The starting design is a 118-residue nanobody that sits against the loops and helices of a bacterial aldo/keto reductase, holding on mainly through CDR3, with support from CDR2 and the framework. None of the binders described here has been made or assayed; their structures and binding effects are all computed.

The target, possibly a single domain of the enzyme: MKTVRLNNGVQMPILGLGVFRVSDPQQCEKSVYEAINAGYRLIDTAAAYENEEAVGRGIKKSGVERQELFITTKLWVQDAGYESTKEAFAKSLKKLQLDYLDLYLIHQPFGDIYGSWKAMEELYKEGKIRAIGVSNFYPDRLADLMVHHEIVPAVNQIETHPYWQQVEGQ

The starting nanobody: QVQLQESGGGLVQPGGSLRLSCAASGSTFSNSRVGWYRQVPGKERELVATIASGGDTYFADSARGRFTISRGNAKNTVYLQMNNLKPEDTAVYYCWSFFYNSISGRTWGQGTQVTVSS

Predicted starting complex, target first:
Amino acid sequence: MKTVRLNNGVQMPILGLGVFRVSDPQQCEKSVYEAINAGYRLIDTAAAYENEEAVGRGIKKSGVERQELFITTKLWVQDAGYESTKEAFAKSLKKLQLDYLDLYLIHQPFGDIYGSWKAMEELYKEGKIRAIGVSNFYPDRLADLMVHHEIVPAVNQIETHPYWQQVEGQ
Amino acid sequence: QVQLQESGGGLVQPGGSLRLSCAASGSTFSNSRVGWYRQVPGKERELVATIASGGDTYFADSARGRFTISRGNAKNTVYLQMNNLKPEDTAVYYCWSFFYNSISGRTWGQGTQVTVSS
């Protein structure tokens, strides 16, 4: 399976399934397990898609070992901030039925993103996240984040997708 | 294929010290964080300490100031030095690491028992 190497050495699959706007829980669950059975190993969701429970069920139904999968979700703008990020992360893990994430992203550059990033750095240092990154950050906002923080984002996911296909997405 | 083997656990009196080791085989420790969690029976594993490939350390509050963590690069080994041990430090201690030859492979060791008792 082909992968790309992130700036922290983590290998990320180039073929992935995005579940943006797959709102029907049964359809989302089915799409996830069918994609994994077809050979997809990266699943991209977000708290804002409101389908993380269905994604988790699809992953479990697939029967593929957790360490064979690369699972990404994202922190929504309403949950920005140090404490709320930790709470939102715990909720996402519970919904997905996982004990760690491969990639966790700030979904949009709004709200208390410095508090959010600090929380994500701690979760990364605890070994609960393999890579932390951002989404939709343009160069000036990315530079501001990097100047004020210890850990450089491993990913900046802009628009819809550098390395995977979307299901019913944009 | 990648295996982690902990050693150095045992019985110790309160106030004593132990040094745990975690040796990796089948791969070298990566540039990601590696470290230690511990588990009391019937409870979830909890953080003890982690160390980055560059040497930066991170500790749970319960360990900060009493424990140190280090890497022995020549021996492909991570060490946890535990000082001033207390009865509440009694647990099975697990080493963990992510390895880059696997997409998501967080690997745990089999654990080593630490018991702090009079």
């Amino acid at each position: 399976m082909k992968t790309v190497r992130l700036n922290n050495g983590v290998q990320m699959p180039i073929l992935g399934l995005g579940v943006f706007r797959v709102s029907d829980p049964q359809q989302c669950e089915k799409s996830v397990y069918e994609a994994i059975n077809a050979g997809y190993r990266l699943i991209d969701t977000a708290a804002a898609y409101e389908n993380e429970e269905a994604v988790g069920r699809g992953i479990k139904k697939s029967g593929v070992e957790r360490q064979e999968l690369f699972i990404t979700t994202k922190l929504w703008v309403q949950d920005a901030g140090y404490e709320s990020t930790k709470e939102a992360f715990a909720k996402s893990l519970k919904k997905l039925q996982l004990d760690y994430l491969d990639l966790y992203l700030i979904h949009q550059p709004f709200g208390d993103i410095y508090g959010s990033w600090k929380a994500m750095e701690e979760l990364y240092k605890e070994g609960k996240i393999r890579a932390i990154g951002v989404s939709n950050f343009y160069p000036d906002r990315l530079a501001d984040l990097m100047v004020h923080h210890e850990i450089v984002p491993a990913v900046n996911q802009i628009e819809t997708h550098p390395y995977w296909q979307q299901v019913e997405g944009q | 294929q990648v295996q982690l083997q902990e050693s150095g656990g045992g019985l110790v009196q309160p106030g004593g010290s132990l040094r745990l080791s975690c040796a990796a085989s089948g791969s070298t420790f990566s540039n990601s964080r590696v470290g230690w969690y511990r588990q009391v029976p019937g409870k979830e594993r909890e953080l003890v300490a982690t160390i980055a490939s560059g040497g930066d350390t991170y500790f749970a509050d319960s360990a900060r100031g009493r424990f140190t963590i280090s890497r022995g690069n020549a021996k492909n080994t991570v060490y946890l030095q535990m000082n001033n041990l207390k009865p509440e430090d009694t647990a099975v201690y697990y080493c963990w690491s992510f390895f880059y030859n696997s997409i998501s492979g967080r690997t745990w060791g089999q654990g080593t028992q630490v018991t702090v008792s009079s």

Numbering is sequential along each chain and follows no antibody scheme. The binder's Tyr37, Leu47, Thr50 and Tyr58 gather around the target's helical Lys125 and Glu126. In CDR3, Trp96 rests on target Gly127, Ile103 reaches target Met1 and Pro13, and Arg106 pairs with target Asp99. Each mutant is built on and compared with the incumbent, the best design so far.

The first mutant combines R33L and Y100F. Binder Arg33 lies against target Lys125, and binder Tyr100 against target Gly9 and Val10. With both swaps, the binder is predicted to be a much weaker hit than the incumbent. It has no reliable pose, so contacts cannot show which swap is responsible. Neither is kept.

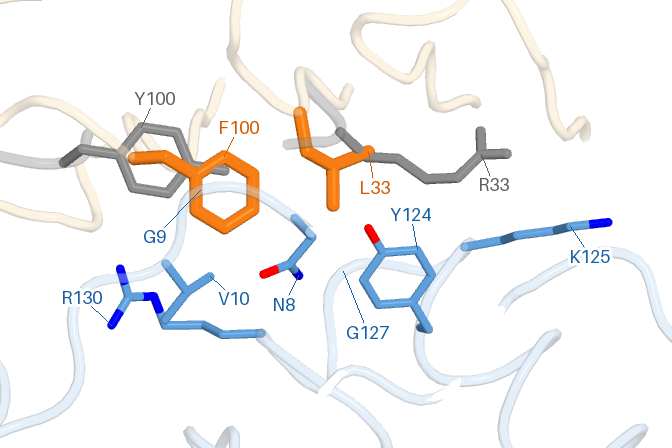
R33L and Y100F laid onto the earlier pose near target Lys125, Gly9 and Val10, with old side chains gray, new ones orange and target residues blue. Here and below, any dashes link polar atoms that lie close in one sampled model; a bond that most other predictions lack is treated as absent in the text.

Next come N31D and F98W together. Asn31 in CDR1 has no consistent partner, while Phe98 in CDR3 leans on target Tyr100 and Arg130. If you make both swaps, predicted binding goes up. Trp98 keeps those neighbors and adds target Gly127, while Asp31 makes no lasting contact. The broader indole plausibly covers the patch better, but the two effects cannot be separated. Both swaps carry forward.

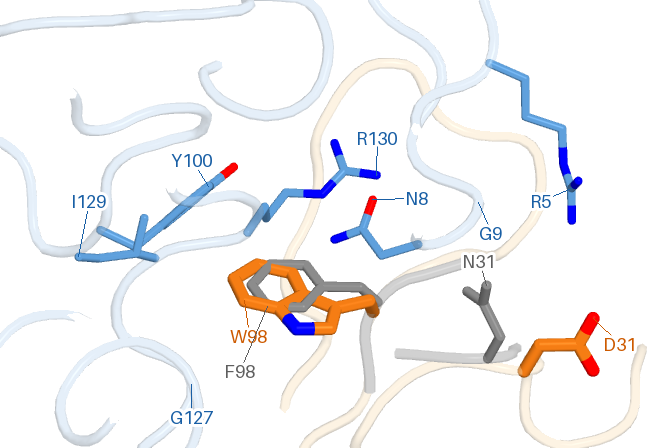
N31D and F98W, with target Arg5, Tyr100, Gly127 and Arg130.

Y58D replaces a CDR2 ring that lies across target Glu122, Lys125 and Glu126. Against the incumbent, it likely loses on binding by a wide margin. No dependable pose emerges, and the swap is dropped. Aspartate probably costs twice, removing a broad contact surface and bringing negative charge toward the glutamates.

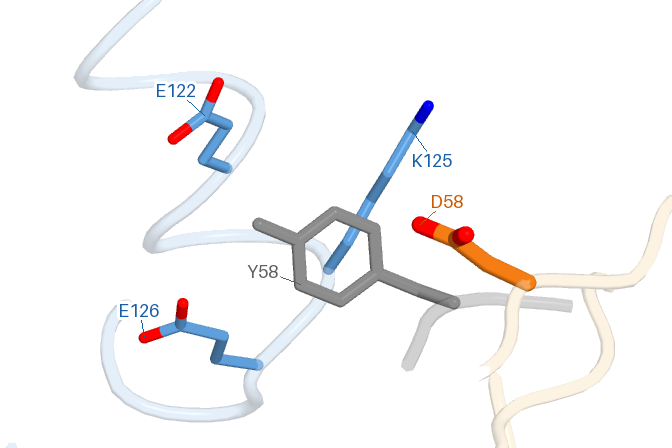
Y58D, with target Glu122, Lys125 and Glu126.

T50R changes a CDR2 threonine that hydrogen-bonds to the backbone of target Lys125 and touches Glu126. Modeling suggests that the binder loses much of its affinity. The mutant cannot be placed with confidence, and Thr50 stays. Although target glutamates are nearby, arginine may be too long for a position so close to the target's backbone.

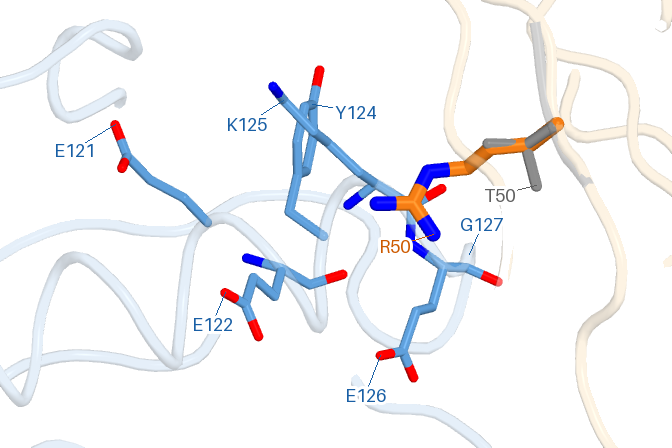
T50R laid onto the earlier pose, with target Glu122, Lys125 and Glu126.

R106S shortens the CDR3 arginine that forms a salt bridge with target Asp99, lies against target Tyr100, and hydrogen-bonds to the backbones of Asp99 and Gly127. The result is likely a far poorer binder than the incumbent. It has no convincing pose and is discarded. Serine presumably lacks both the charge and the reach to tie these target loops to the binder.

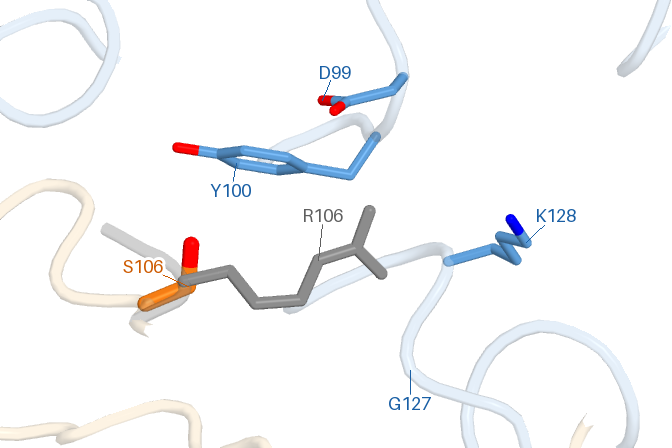
R106S, with target Asp99, Tyr100 and Gly127.

S104E alters a CDR3 serine that shares a backbone hydrogen bond with target Gln67 and also hydrogen-bonds to target Asp102. The binder with S104E is a much weaker predicted hit than the incumbent. Its placement is uncertain, but repulsion is a reasonable explanation, since a carboxylate replaces a hydrogen-bond donor beside an aspartate. The swap is not kept.

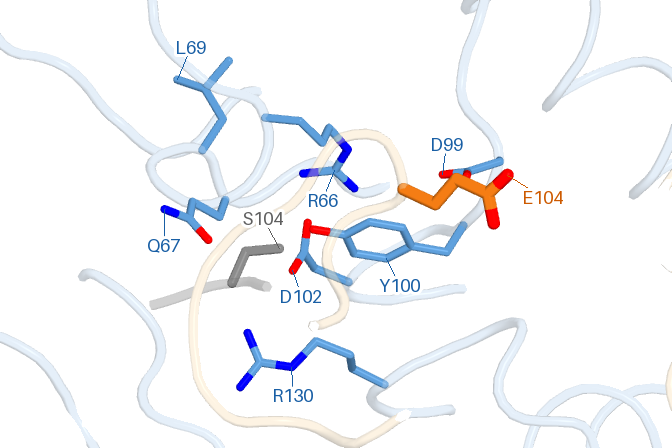
S104E laid onto the earlier pose, with target Gln67, Asp99 and Asp102.

T50Y puts an aromatic ring in place of the threonine beside target Lys125 and Glu126. If you make this swap, computed binding goes down sharply. No trustworthy pose results, and the incumbent stands. Tyrosine and arginine differ in chemistry but are both large, which suggests that position 50 has little room or depends on threonine's close hydrogen bond.

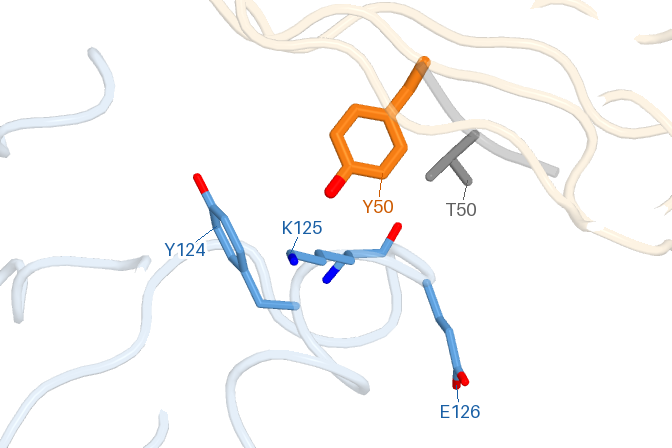
T50Y, with target Tyr124, Lys125 and Glu126.

G105L adds a side chain to a CDR3 glycine that only grazes target Gln67, Tyr100 and Arg130. Against the incumbent, it likely loses heavily on binding. The mutant finds no clear seat, so Gly105 remains. Leucine may collide with the target, or the loop may need a backbone shape that glycine adopts more easily.

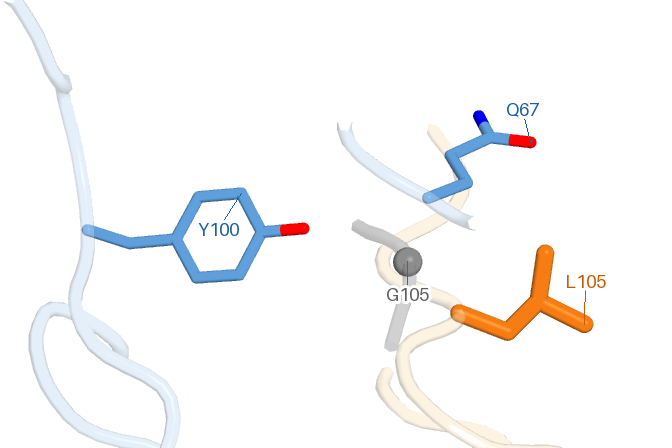
G105L, with target Gln67 and Tyr100.

Y58K trades the ring over target Glu122, Lys125 and Glu126 for a flexible, positive side chain. Modeling suggests a large loss of affinity. There is no reliable pose, and the swap is dropped. Since both charges fare badly here, the missing ring is a likelier common cause than electrostatics.

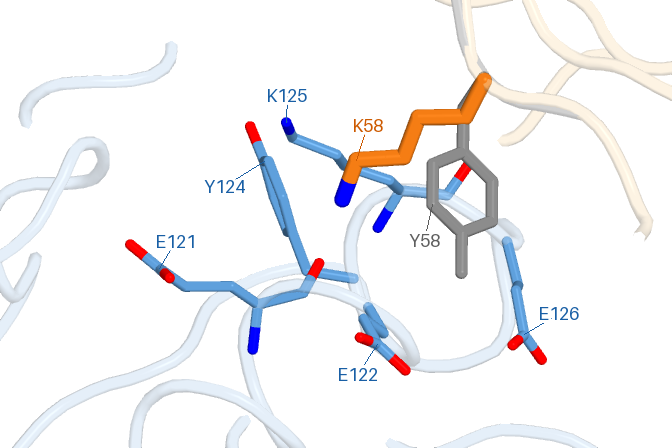
Y58K laid onto the earlier pose, with target Glu122, Lys125 and Glu126.

Y100F now appears alone, removing the hydroxyl from binder Tyr100, which has no stable contact in the incumbent. This mutant is likely on par for binding. Phe100 touches target Gly9 with no evident benefit and is not adopted. The tie points to R33L as the probable liability in the first mutant, although the background has since changed.

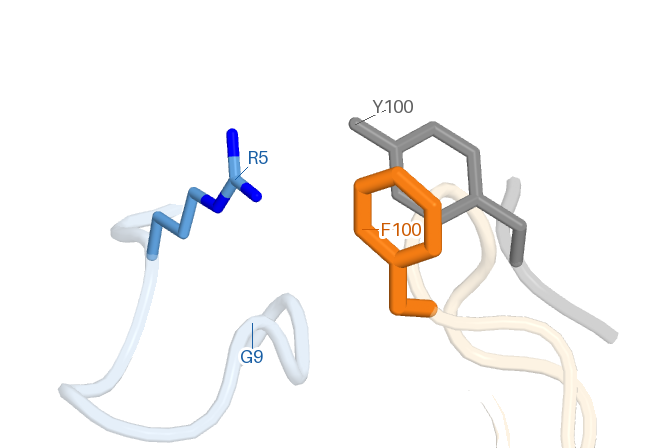
Y100F, with target Arg5 and Gly9.

S104R places a long, positive side chain where serine hydrogen-bonds to target Gln67 and Asp102. The binder with S104R is predicted to be a stronger hit than the incumbent. Arg104 exchanges those bonds for salt bridges with target Glu65 and Glu68 and a hydrogen bond from its backbone to target Arg130. The backbone of binder Arg106 also gains a bond to target Tyr100. Read alongside S104E, this suggests an acidic patch that rewards positive charge. S104R joins the incumbent.

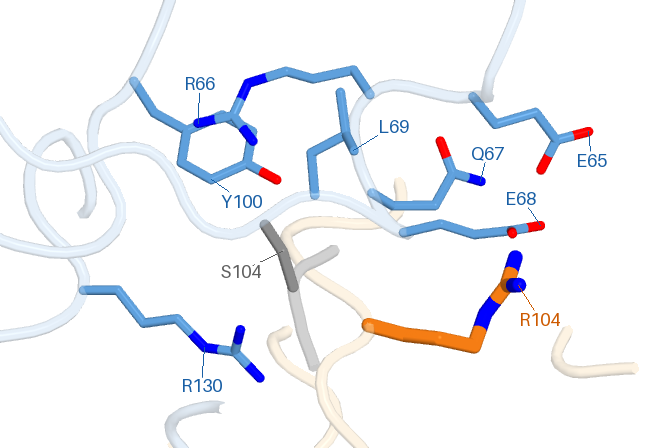
S104R, with target Glu65, Gln67, Glu68 and Arg130.

S102T adds a methyl group to a CDR3 serine that just brushes target Gln11 and Arg130. If you make this swap, expected binding stays about where it is. Thr102 is equally peripheral, which may explain the tie, though binder Trp98 picks up target Ile129. Ser102 is retained.

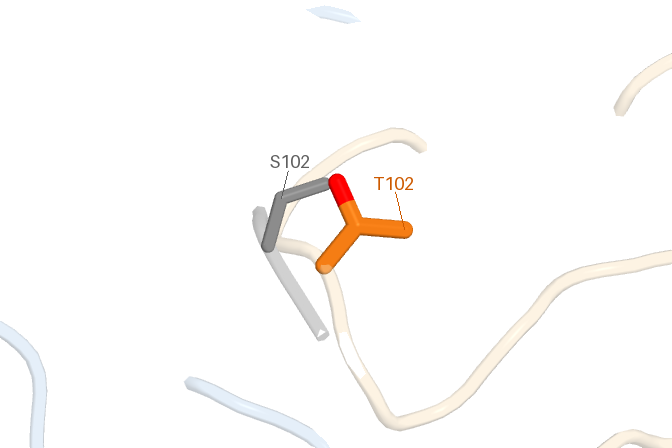
S102T, with no target residue near enough to be drawn.

R106S returns, this time with Arg104 present. Binder Arg106 still engages target Asp99, Tyr100 and Gly127. Against the incumbent, the swap likely loses on binding by a long way. Again it yields no credible pose and is rejected. The salt bridges at position 104 apparently cannot stand in for the network around Arg106.

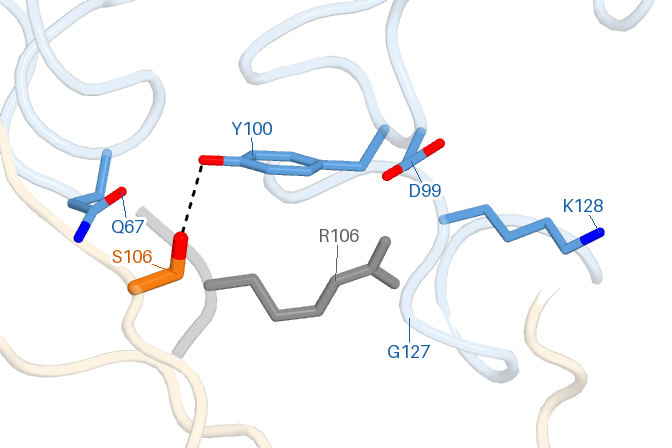
R106S, with target Gln67, Asp99, Tyr100 and Gly127.

F99G removes a CDR3 ring from a position that makes only glancing contact with target Arg130. Modeling suggests that the binder gains affinity. Gly99 hardly meets the target either, but its neighbors change: Trp98 gains target Ile129, Ile103 gains target Gln11, and binder Tyr100 loses a contact with target Gly9. Glycine may let the loop settle more favorably. The contacts do not fully explain this, since Ile129 is also gained in the neutral S102T mutant. F99G carries forward.

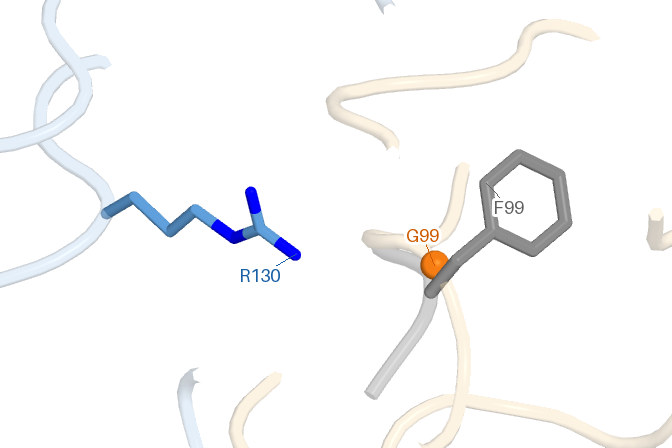
F99G, with target Arg130.

Y58F takes the hydroxyl off the ring resting on target Lys125 and Glu126. The mutant is likely level with the incumbent on binding. Phe58 holds both contacts and touches target Glu122, while a salt bridge that binder Asp31 makes with target Arg5 in the incumbent disappears. The ring seems to matter more than its hydroxyl. Tyr58 stays.

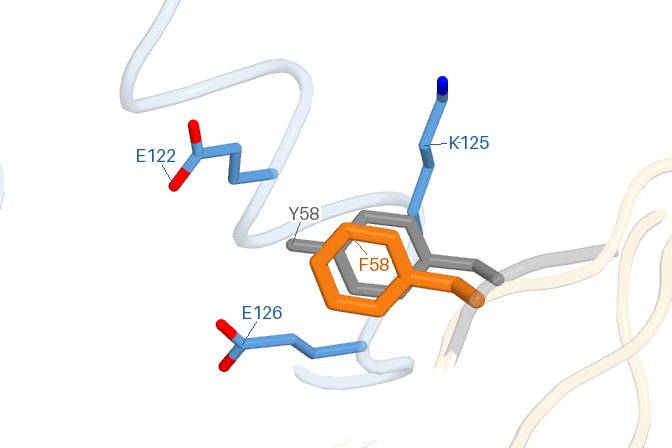
Y58F, with target Glu122, Lys125 and Glu126.

The best design overall carries N31D, F98W, F99G and S104R. It is predicted to bind far better than the starting nanobody, and its interface is modeled with confidence.

Its sequence: QVQLQESGGGLVQPGGSLRLSCAASGSTFSDSRVGWYRQVPGKERELVATIASGGDTYFADSARGRFTISRGNAKNTVYLQMNNLKPEDTAVYYCWSWGYNSIRGRTWGQGTQVTVSS

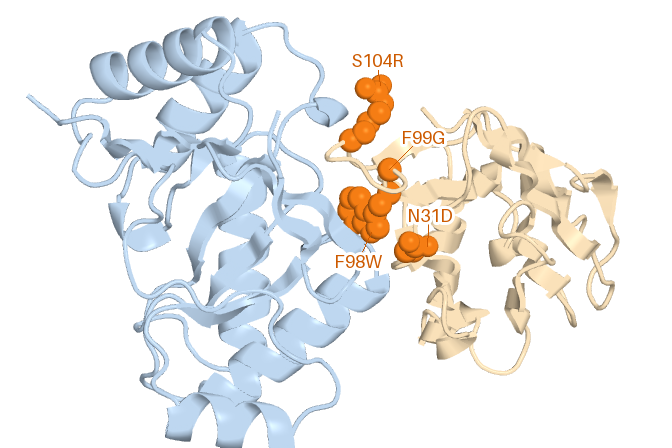
The whole final complex, with the target pale blue, the binder pale orange, and the side chains changed by N31D, F98W, F99G and S104R as orange spheres.

On this target, the predictions favor a CDR3 that brings arginines to the acidic residues: Arg106 to target Asp99 and the nearby backbone, and Arg104 to target Glu65 and Glu68. They also favor a large aromatic at binder position 98, over target Tyr100, Gly127, Ile129 and Arg130, though tryptophan's gain is seen only together with Asp31, which can pair with target Arg5. Glycine suits binder positions 99 and 105, probably by giving the loop room and freedom. Binder Tyr37, Leu47, Trp96 and Ile103 also form part of the interface, but no mutant tests them.

At the target's Lys125 and Glu126, the predictions favor a compact, hydrogen-bonding threonine at binder position 50, tyrosine or phenylalanine at 58, and probably the original Arg33. Conservative swaps at binder positions 100 and 102 make little difference. The changes to avoid are bulk at 50 or 105, a charged side chain in place of the ring at 58, an acid at 104, and the loss of Arg106.